# Mutations in a nanobody directed at a rhamnogalacturonan lyase domain-containing protein

The target is a rhamnogalacturonan lyase domain-containing protein from Planctomycetota.

Target sequence: MRLLPASLTLAAAGLSTAAAVWGPLPRHAGPPPPVLHEIAETGSVSGRVTFAATRPRQPIIIYLERQGGELDAPRPAALVIRQKGASFTPSFAVLVAGQEVVFENDEDRDIDHNVYTLGSEERDFGIFSPGKSVRHTFSEPGEFSLYCSIHKLMDGKLFVAPSRAWSEVAQDGTFAIRDIPPGSYTLKTYQKARRFRDAAQPVAVSAGKESTVTVELAR

Starting nanobody, numbered sequentially: QVQLQESGGGLVQAGGSLRLSCAASGSDFEYYRMDWDRQAPGKQRELVATIIGKRFTYYADSVKGRFTISRDNAKNTVYLQMNSLKPEDTAVYYCNASYHDDDDDILQYWGQGTQVTVSS

Folding the sequences together gives this model.
Amino acid sequence: MRLLPASLTLAAAGLSTAAAVWGPLPRHAGPPPPVLHEIAETGSVSGRVTFAATRPRQPIIIYLERQGGELDAPRPAALVIRQKGASFTPSFAVLVAGQEVVFENDEDRDIDHNVYTLGSEERDFGIFSPGKSVRHTFSEPGEFSLYCSIHKLMDGKLFVAPSRAWSEVAQDGTFAIRDIPPGSYTLKTYQKARRFRDAAQPVAVSAGKESTVTVELAR
Amino acid sequence: QVQLQESGGGLVQAGGSLRLSCAASGSDFEYYRMDWDRQAPGKQRELVATIIGKRFTYYADSVKGRFTISRDNAKNTVYLQMNSLKPEDTAVYYCNASYHDDDDDILQYWGQGTQVTVSS
């Protein structure tokens, strides 16, 4: 029996939250021109992904790496991943490096769960009973696979983005990453189909401008 | 397509040891989650041991401390070292492989099983 991916709905919600992190500046004595602070400090990247073969069914993430540094940003609230019915919910999510995750056993019955993560580091969070949770912070970017060693077909995936500068690729192939400080970046993809190589290409961000790119997922 | 073939079963006295092997055909062995399950007469099949990645292992409580799962990716083989065997360990032991295909669907393959009989 194949599991249907339920994570698409939750991943879309996560994308919208990340784009809106930087609220307006506090007021000063006398109003500042409202346009100067927001427009002058950031730009955006948008575009379309094209495919040299059948598009993958799993999520495709576009993200930026700043050449020579990290982006300054408040970390998002902790991501909750629930375990019930031999499933992780969501079964796929994007975290920002330094964001906390909470793994909860959300069972209504006396059913234990384990969380084991495999990626650039391996970690066994142990077995815990209904109503219990464990917390962790992933500081290193990259992919982490989630397993429950008790339940044979229970797994999930996390992508830890290096910063808030990421977007999921929409069904029509488009993406947008907003509120990015000016500078030189490498645009990269994350996706899991082995028939494709993930892309990496330079992109420059200019204050008050949208940089438009096309990204090909090649064989 | 993955084919799994178990070997190493047999008759052994209580307190003895056996080592089961499961040879996998096909490519991509290193991406498989490998399990050993067992089914005793009149009972449901149960998970015995799991190996994920290079070294993460899980054991059912009934075998913890007595059984060891391991894998050799160069030989496309997973092993179950069974020590301090008890008559309750008598069962057909099955190898199972699970992995994600190129579209991230979970695929699962089973071997035909090998009989382990532990006499008192």
């Amino acid at each position: 029996m194949r599991l249907l991916p339920a994570s698409l709905t939750l991943a879309a919600a996560g994308l919208s939250t990340a784009a809106a992190v930087w609220g307006p500046l506090p007021r000063h004595a006398g109003p500042p021109p409202p346009v100067l602070h927001e427009i002058a400090e950031t730009g955006s990247v948008s575009g379309r992904v094209t495919f040299a073969a059948t598009r993958p069914r799993q999520p495709i993430i576009i993200y930026l790496e700043r050449q020579g540094g990290e982006l300054d940003a408040p970390r998002p609230a902790a991501l909750v991943i629930r375990q019930k019915g031999a499933s992780f919910t969501p079964s796929f999510a994007v975290l920002v490096a330094g964001q906390e995750v909470v793994f909860e056993n959300d069972e209504d019955r006396d059913i234990d769960h384990n969380v084991y993560t495999l990626g650039s580091e391996e970690r066994d969070f142990g077995i815990f009973s209904p109503g219990k949770s464990v917390r962790h912070t992933f500081s290193e970017p990259g992919e982490f696979s989630l397993y429950c060693s008790i339940h044979k077909l229970m797994d999930g995936k996390l992508f830890v983005a290096p910063s808030r500068a990421w977007s999921e690729v929409a069904q029509d192939g488009t993406f947008a990453i907003r509120d990015i400080p000016p500078g030189s970046y490498t645009l990269k993809t994350y996706q899991k189909a082995r028939r494709f190589r993930d892309a990496a290409q330079p992109v420059a961000v200019s204050a008050g401008k949208e940089s438009t790119v096309t990204v090909e997922l090649a064989r | 397509q993955v084919q799994l073939q178990e070997s190493g079963g047999g008759l052994v006295q209580a307190g003895g040891s056996l080592r089961l092997s499961c040879a996998a055909s096909g490519s991509d062995f290193e991406y498989y989650r490998m399990d050993w399950d067992r089914q005793a007469p009149g009972k449901q099949r149960e998970l015995v041991a799991t190996i994920i990645g290079k070294r993460f292992t899980y054991y059912a409580d009934s075998v913890k401390g007595r059984f060891t799962i391991s894998r050799d990716n160069a030989k496309n083989t997973v092993y179950l070292q069974m020590n301090s065997l008890k008559p309750e360990d008598t069962a057909v032991y099955y190898c199972n492989a699970s992995y994600h295909d190129d579209d991230d669907d979970i695929l699962q393959y089973w071997g035909q099983g090998t009989q382990v009989t532990v006499s008192s």

All structures and binding effects described here, however plausible, are computed rather than measured.

## F to N at position 56, H to K at position 100, Q to E at position 108

The prediction for this mutant is that binding stays about level. In CDR2, N56 keeps the phenylalanine's contact with target Y116 but loses target D124. In CDR3, K100 replaces a hydrogen bond to target D155 with a salt bridge, while E108 only grazes the target. These effects may offset one another, and the starting design remains the reference.

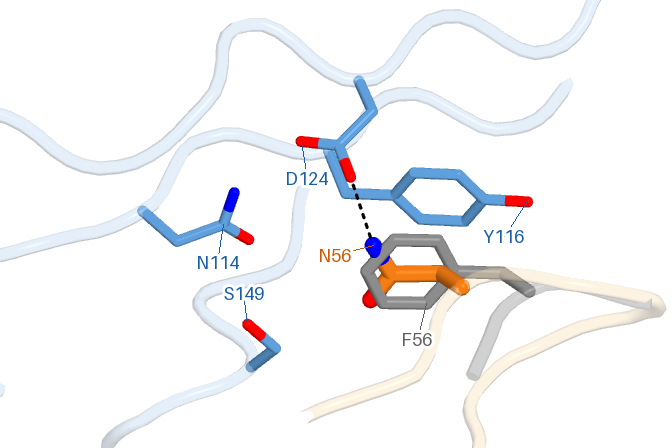
F to N at position 56, with the old side chain gray, the new one orange, and target N114, Y116, D124 and S149 blue. These views use one predicted model apiece and draw its polar contacts as dashes; the text goes by what most predictions agree on, which may be fewer bonds.

## K to P at position 54, S to T at position 98

For this pair, the predicted outcome is a gain of affinity. P54 brushes target E122, whereas the lysine had no stable partner, and neighbouring binder R55 gains a salt bridge to that glutamate. In CDR3, T98 lightly touches target K152 and L153. Proline may steady CDR2, although neither mutation is isolated. Both are carried forward.

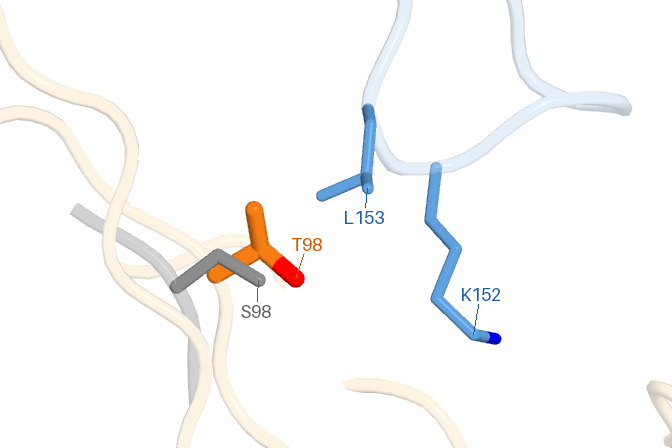
S to T at position 98, beside target K152 and L153.

## T to S at position 98, H to K at position 100, Q to E at position 108

Relative to the reference, these mutations make the modelled interaction weaker. S98 rests against target L153 and K100 again pairs with target D155, but binder D104 loses its packing against target Q58, as does binder W110 against target K152. The added salt bridge apparently cannot compensate.

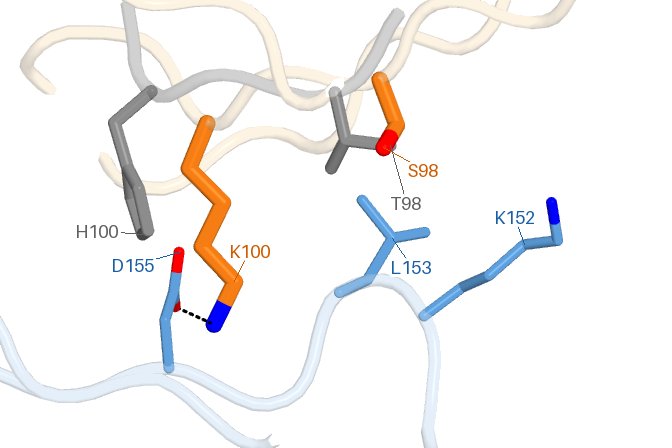
H to K at position 100 and T to S at position 98, with target K152, L153 and D155.

## I to L at position 52, F to Y at position 56

What these CDR2 mutations are expected to do is weaken binding greatly. L52 keeps target Y147 but loses target Y116, while Y56 gains a hydrogen bond to target S149 and loses target D124. This aromatic patch may be sensitive to side-chain shape, although such modest contact changes hardly explain so large a loss.

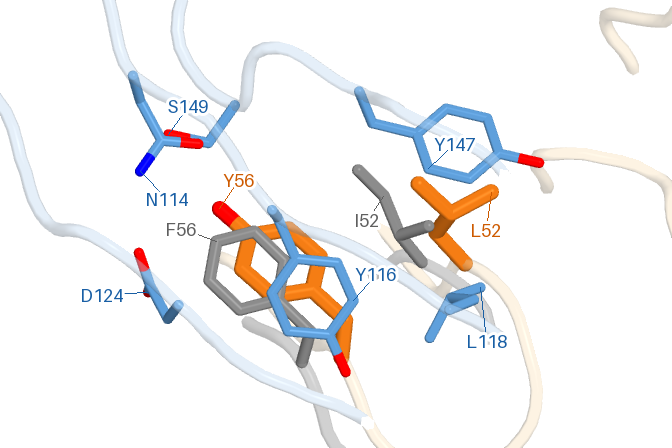
I to L at position 52 and F to Y at position 56, with target Y116, D124, Y147 and S149.

## D to G at position 102

Following this CDR3 mutation, predicted binding is sharply reduced. In the reference, D102 forms a salt bridge with target R195 and hydrogen bonds to the backbone of target R194 and R195. The mutant cannot be placed reliably, plausibly because glycine removes the anchoring carboxylate and loosens the loop.

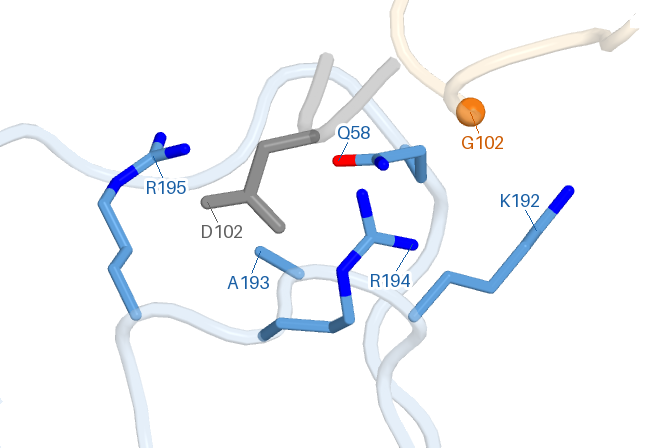
D to G at position 102, laid onto the earlier pose beside target Q58, R194 and R195.

## R to H at position 33, D to L at position 104

The prediction here is that binding falls steeply. In the reference, R33 of CDR1 hydrogen-bonds to the backbone of target C148 and S149, and D104 of CDR3 pairs with target K192. Histidine lacks arginine's reach and leucine has no charge, so either could be responsible; the mutant yields no dependable structure.

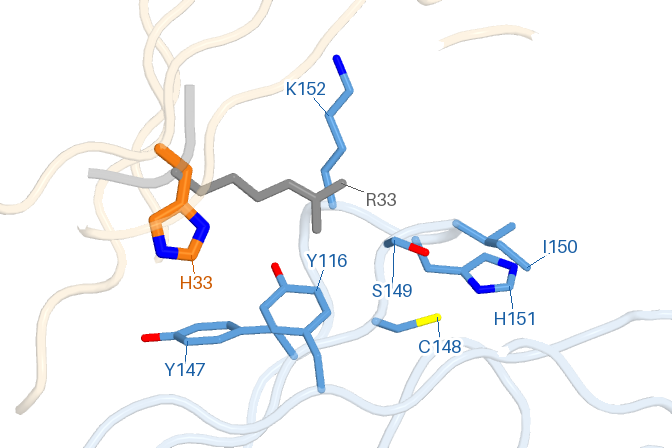
R to H at position 33, near target C148, S149 and K152.

## G to L at position 53, F to R at position 56

Compared with the reference, this pair gives a weaker computed interaction. R56 leaves target Y116, D124 and S149 for target G119, and L53 finds no lasting partner. The nanobody shifts and its R33 loses the hydrogen bonds to the target backbone, suggesting that a poor CDR2 fit disturbs CDR1 too.

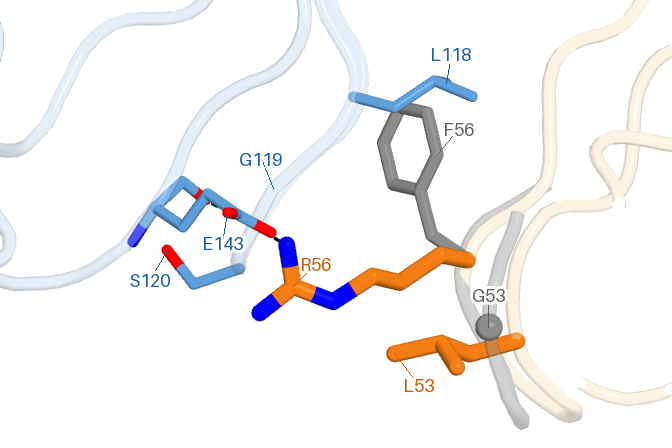
G to L at position 53 and F to R at position 56, near target L118 and G119, with the old binder laid onto the new pose.

## P to R at position 54, F to L at position 56, D to Q at position 104

The expected effect of these mutations is to weaken binding. R54 makes no stable contact, and binder R55 loses its salt bridge to target E122. L56 retains only target Y116, while neutral Q104 gives up target Q58 and K192. The cost may be shared between CDR2 and CDR3.

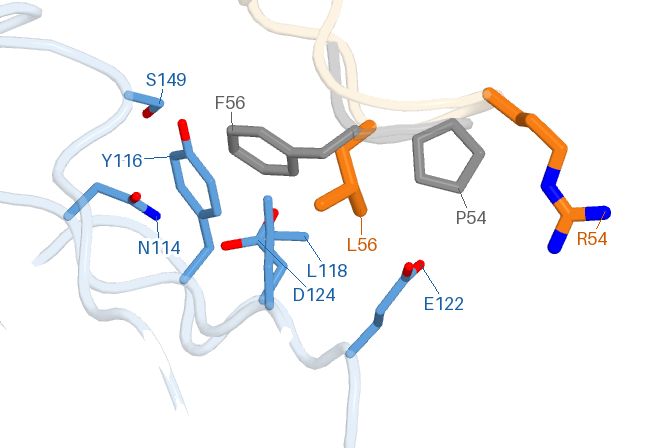
P to R at position 54 and F to L at position 56, with target Y116, E122 and D124.

## I to W at position 52, F to Y at position 56, D to Y at position 104

With these aromatic replacements, predicted binding is reduced. W52 adds contact with target L118, Y56 moves to target L118 and E122, and Y104 hydrogen-bonds to target K157. However, the salt bridge to target K192 disappears and binder D102 loses its hold on target A193 and R194, which may outweigh the added packing.

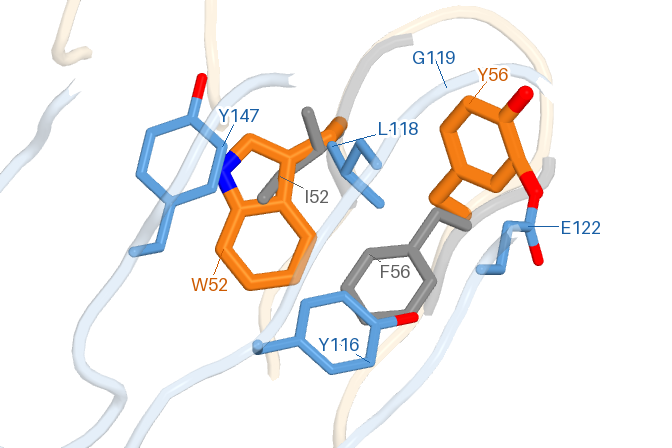
I to W at position 52 and F to Y at position 56, near target Y116, L118 and E122, with the old binder laid onto the new pose.

## D to Y at position 28, D to T at position 104

For this mutant, the predicted outcome is a loss of affinity. Position 28 in CDR1 only skims target R194 with either side chain. T104 loses both the packing against target Q58 and the salt bridge to target K192, making it the likelier cause.

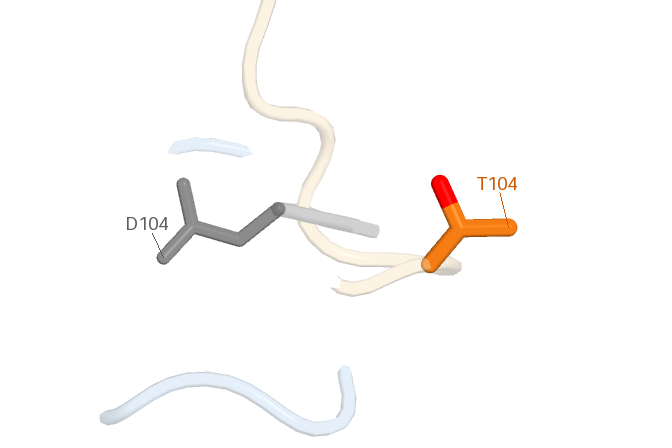
D to T at position 104, with the old binder laid onto the new pose and no target residue close enough to draw.

## G to F at position 53, F to Y at position 56

Relative to the reference, these mutations make the modelled interaction weaker. F53, like the glycine, merely grazes target L118. Y56 hydrogen-bonds to target S149 but loses target D124, and binder I52 parts from target Y116. The extra bulk may disturb the seating of CDR2.

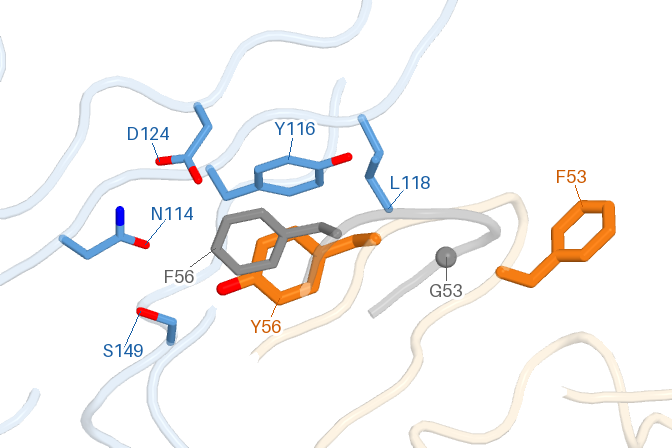
G to F at position 53 and F to Y at position 56, with target Y116, L118 and S149.

## T to I at position 50, T to R at position 98

What this pair does to computed binding is weaken it severely. In the reference, T50 of CDR2 lightly touches target S149, and T98 lies by target K152 and L153. Arginine could crowd that site and repel the lysine, but no trustworthy pose emerges, and I50 may also contribute.

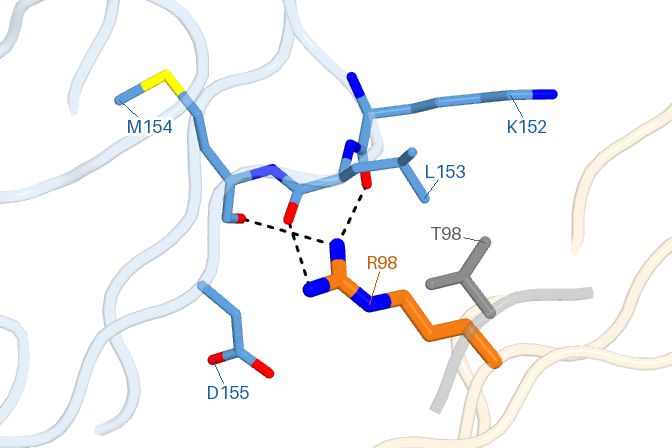
T to R at position 98, near target K152, L153 and D155.

## D to I at position 104

Following this single mutation, predicted binding is reduced. Isoleucine gives up target Q58 and the salt bridge to target K192, and only brushes target R57. Binder D102 also loses a hydrogen bond to the backbone of target R195. This basic region appears to prefer a carboxylate.

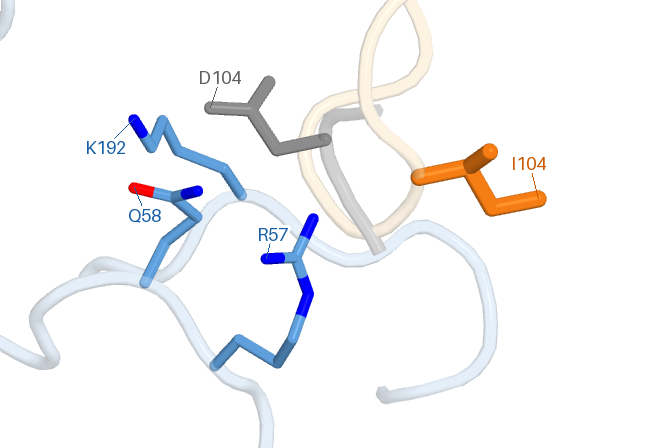
D to I at position 104, with target R57, Q58 and K192.

## D to F at position 105, I to L at position 106, Q to E at position 108

The prediction for these CDR3 mutations is that binding rises. F105 lies against target R57 in place of a salt bridge, L106 keeps contact with target L153, and E108 now packs there too. An aromatic ring can pair well with arginine, which may explain the gain, although no mutation is isolated. All three enter the reference.

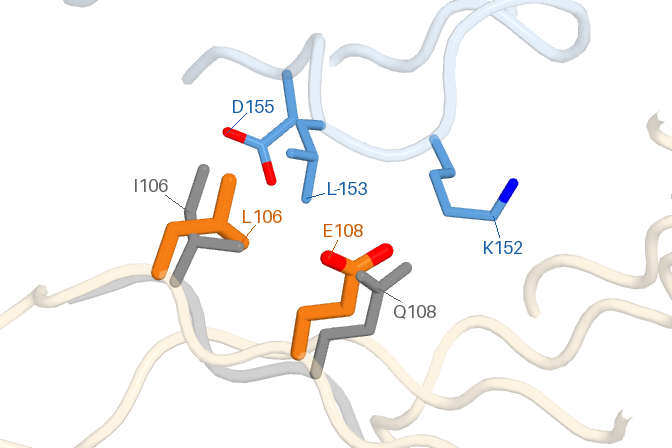
I to L at position 106 and Q to E at position 108, with target K152, L153 and D155.

## Y to V at position 32, F to H at position 56

For this pair, the predicted outcome is a gain of affinity. Neither side chain at position 32 in CDR1 makes a stable contact. H56 keeps both target Y116 and D124, unlike the earlier replacements there. Binder I52 takes over the contact with target S149, and binder D104 adds a salt bridge to target K157, so the benefit may be partly indirect. Both mutations are kept.

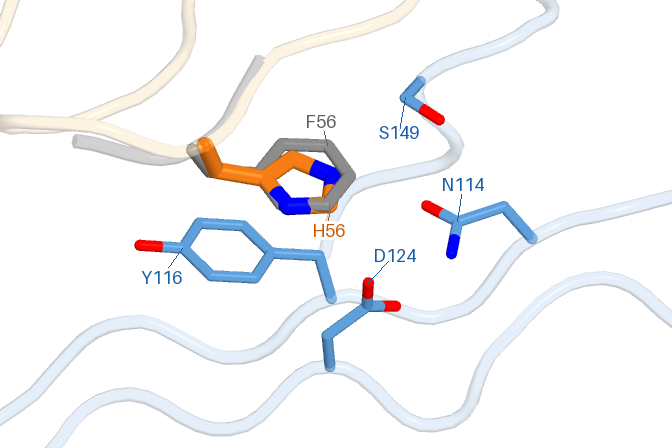
F to H at position 56, with target N114, Y116, D124 and S149.

## D to L at position 104

Against the updated reference, this mutation makes the computed interaction weaker. Leucine preserves the packing against target Q58 and K192 but cannot form the salt bridges to target K157 and K192. Charge therefore seems to be what aspartate chiefly contributes.

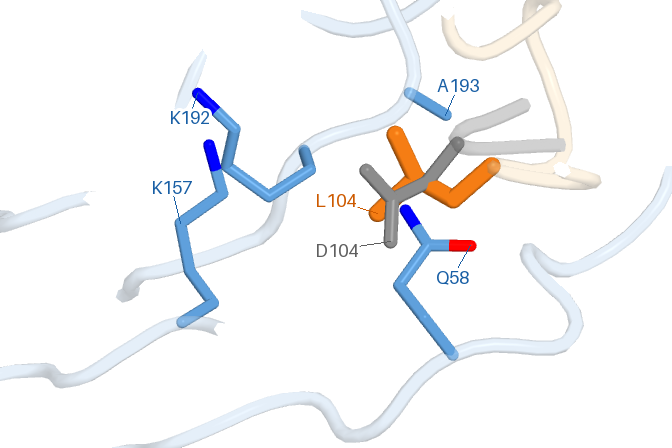
D to L at position 104, with target Q58, K157 and K192.

## P to G at position 54

This mutation is expected to leave binding essentially as it is. Glycine loses only light contacts with target L118 and E122, suggesting that the proline ring is dispensable in this background. The reference retains P54.

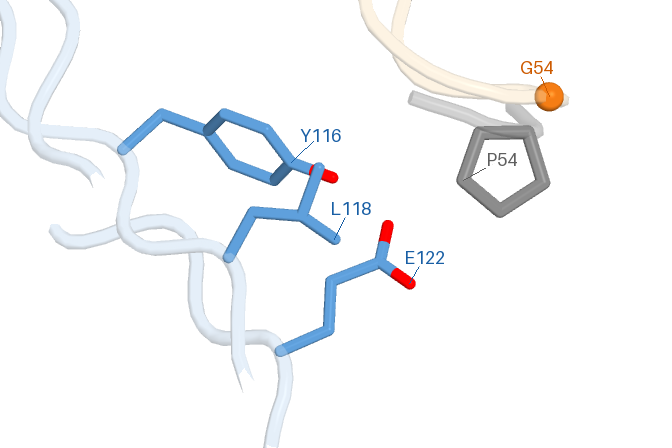
P to G at position 54, near target Y116, L118 and E122.

## F to S at position 29

Following this CDR1 mutation, predicted binding is enhanced. The phenylalanine had no stable target contact, whereas the small, polar serine hydrogen-bonds to target R194. Nearby loops appear to adjust: binder V32 meets target Y147, binder H56 bonds to target N114, and binder H100 switches its hydrogen bond from target D155 to Y147. The mutation is kept.

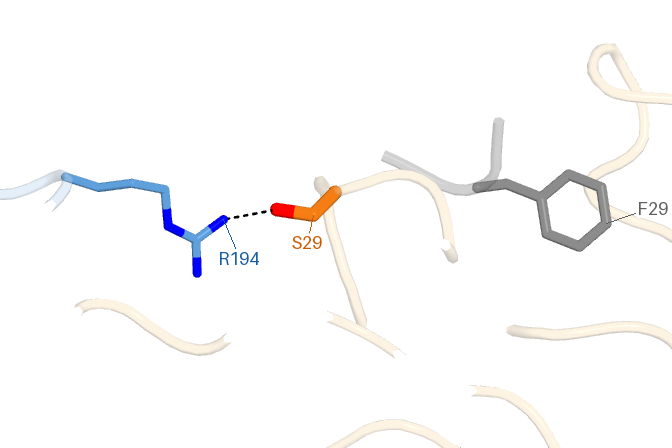
F to S at position 29, beside target R194, with the old binder laid onto the new pose.

## The final design and what the predictions favor

The best design is predicted to bind far better than the start and has a confidently modelled interface. It carries S29, V32, P54, H56, T98, F105, L106 and E108.

Final sequence: QVQLQESGGGLVQAGGSLRLSCAASGSDSEYVRMDWDRQAPGKQRELVATIIGPRHTYYADSVKGRFTISRDNAKNTVYLQMNSLKPEDTAVYYCNATYHDDDDFLLEYWGQGTQVTVSS

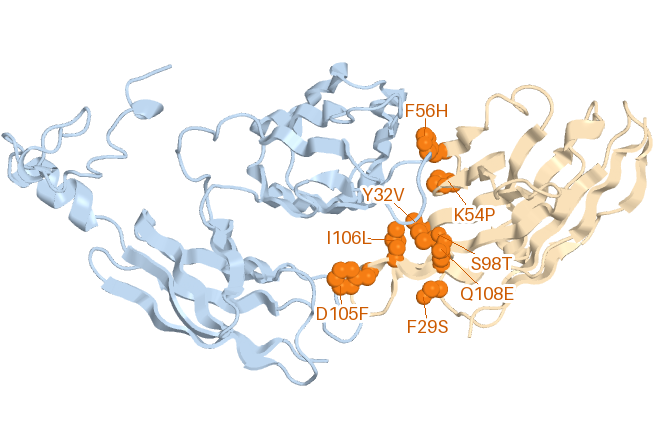
The final complex, with the target pale blue, the binder pale orange and the mutated side chains as orange spheres.

The predictions favor an acidic CDR3 stretch, D102 to D104, facing target R57, K157, K192 and R195, followed by hydrophobic F105 and L106 against target R57 and L153. In CDR1, they favor a small hydrogen-bonding residue at position 29 and retain the long R33, which reaches the target backbone. Binder D35 and D37 pair with target K152, although neither is tested by mutation. In CDR2, the preferred arrangement is isoleucine at position 52 and a compact ring, histidine or phenylalanine, at position 56, both against target Y116, with binder R55 bridging to target E122.

The clearest things to avoid are glycine at position 102 and uncharged replacements for D104. Bulky residues at position 53, tyrosine at 56, histidine at 33 and arginine at 98 also accompany predicted losses, though each is seen only alongside other mutations.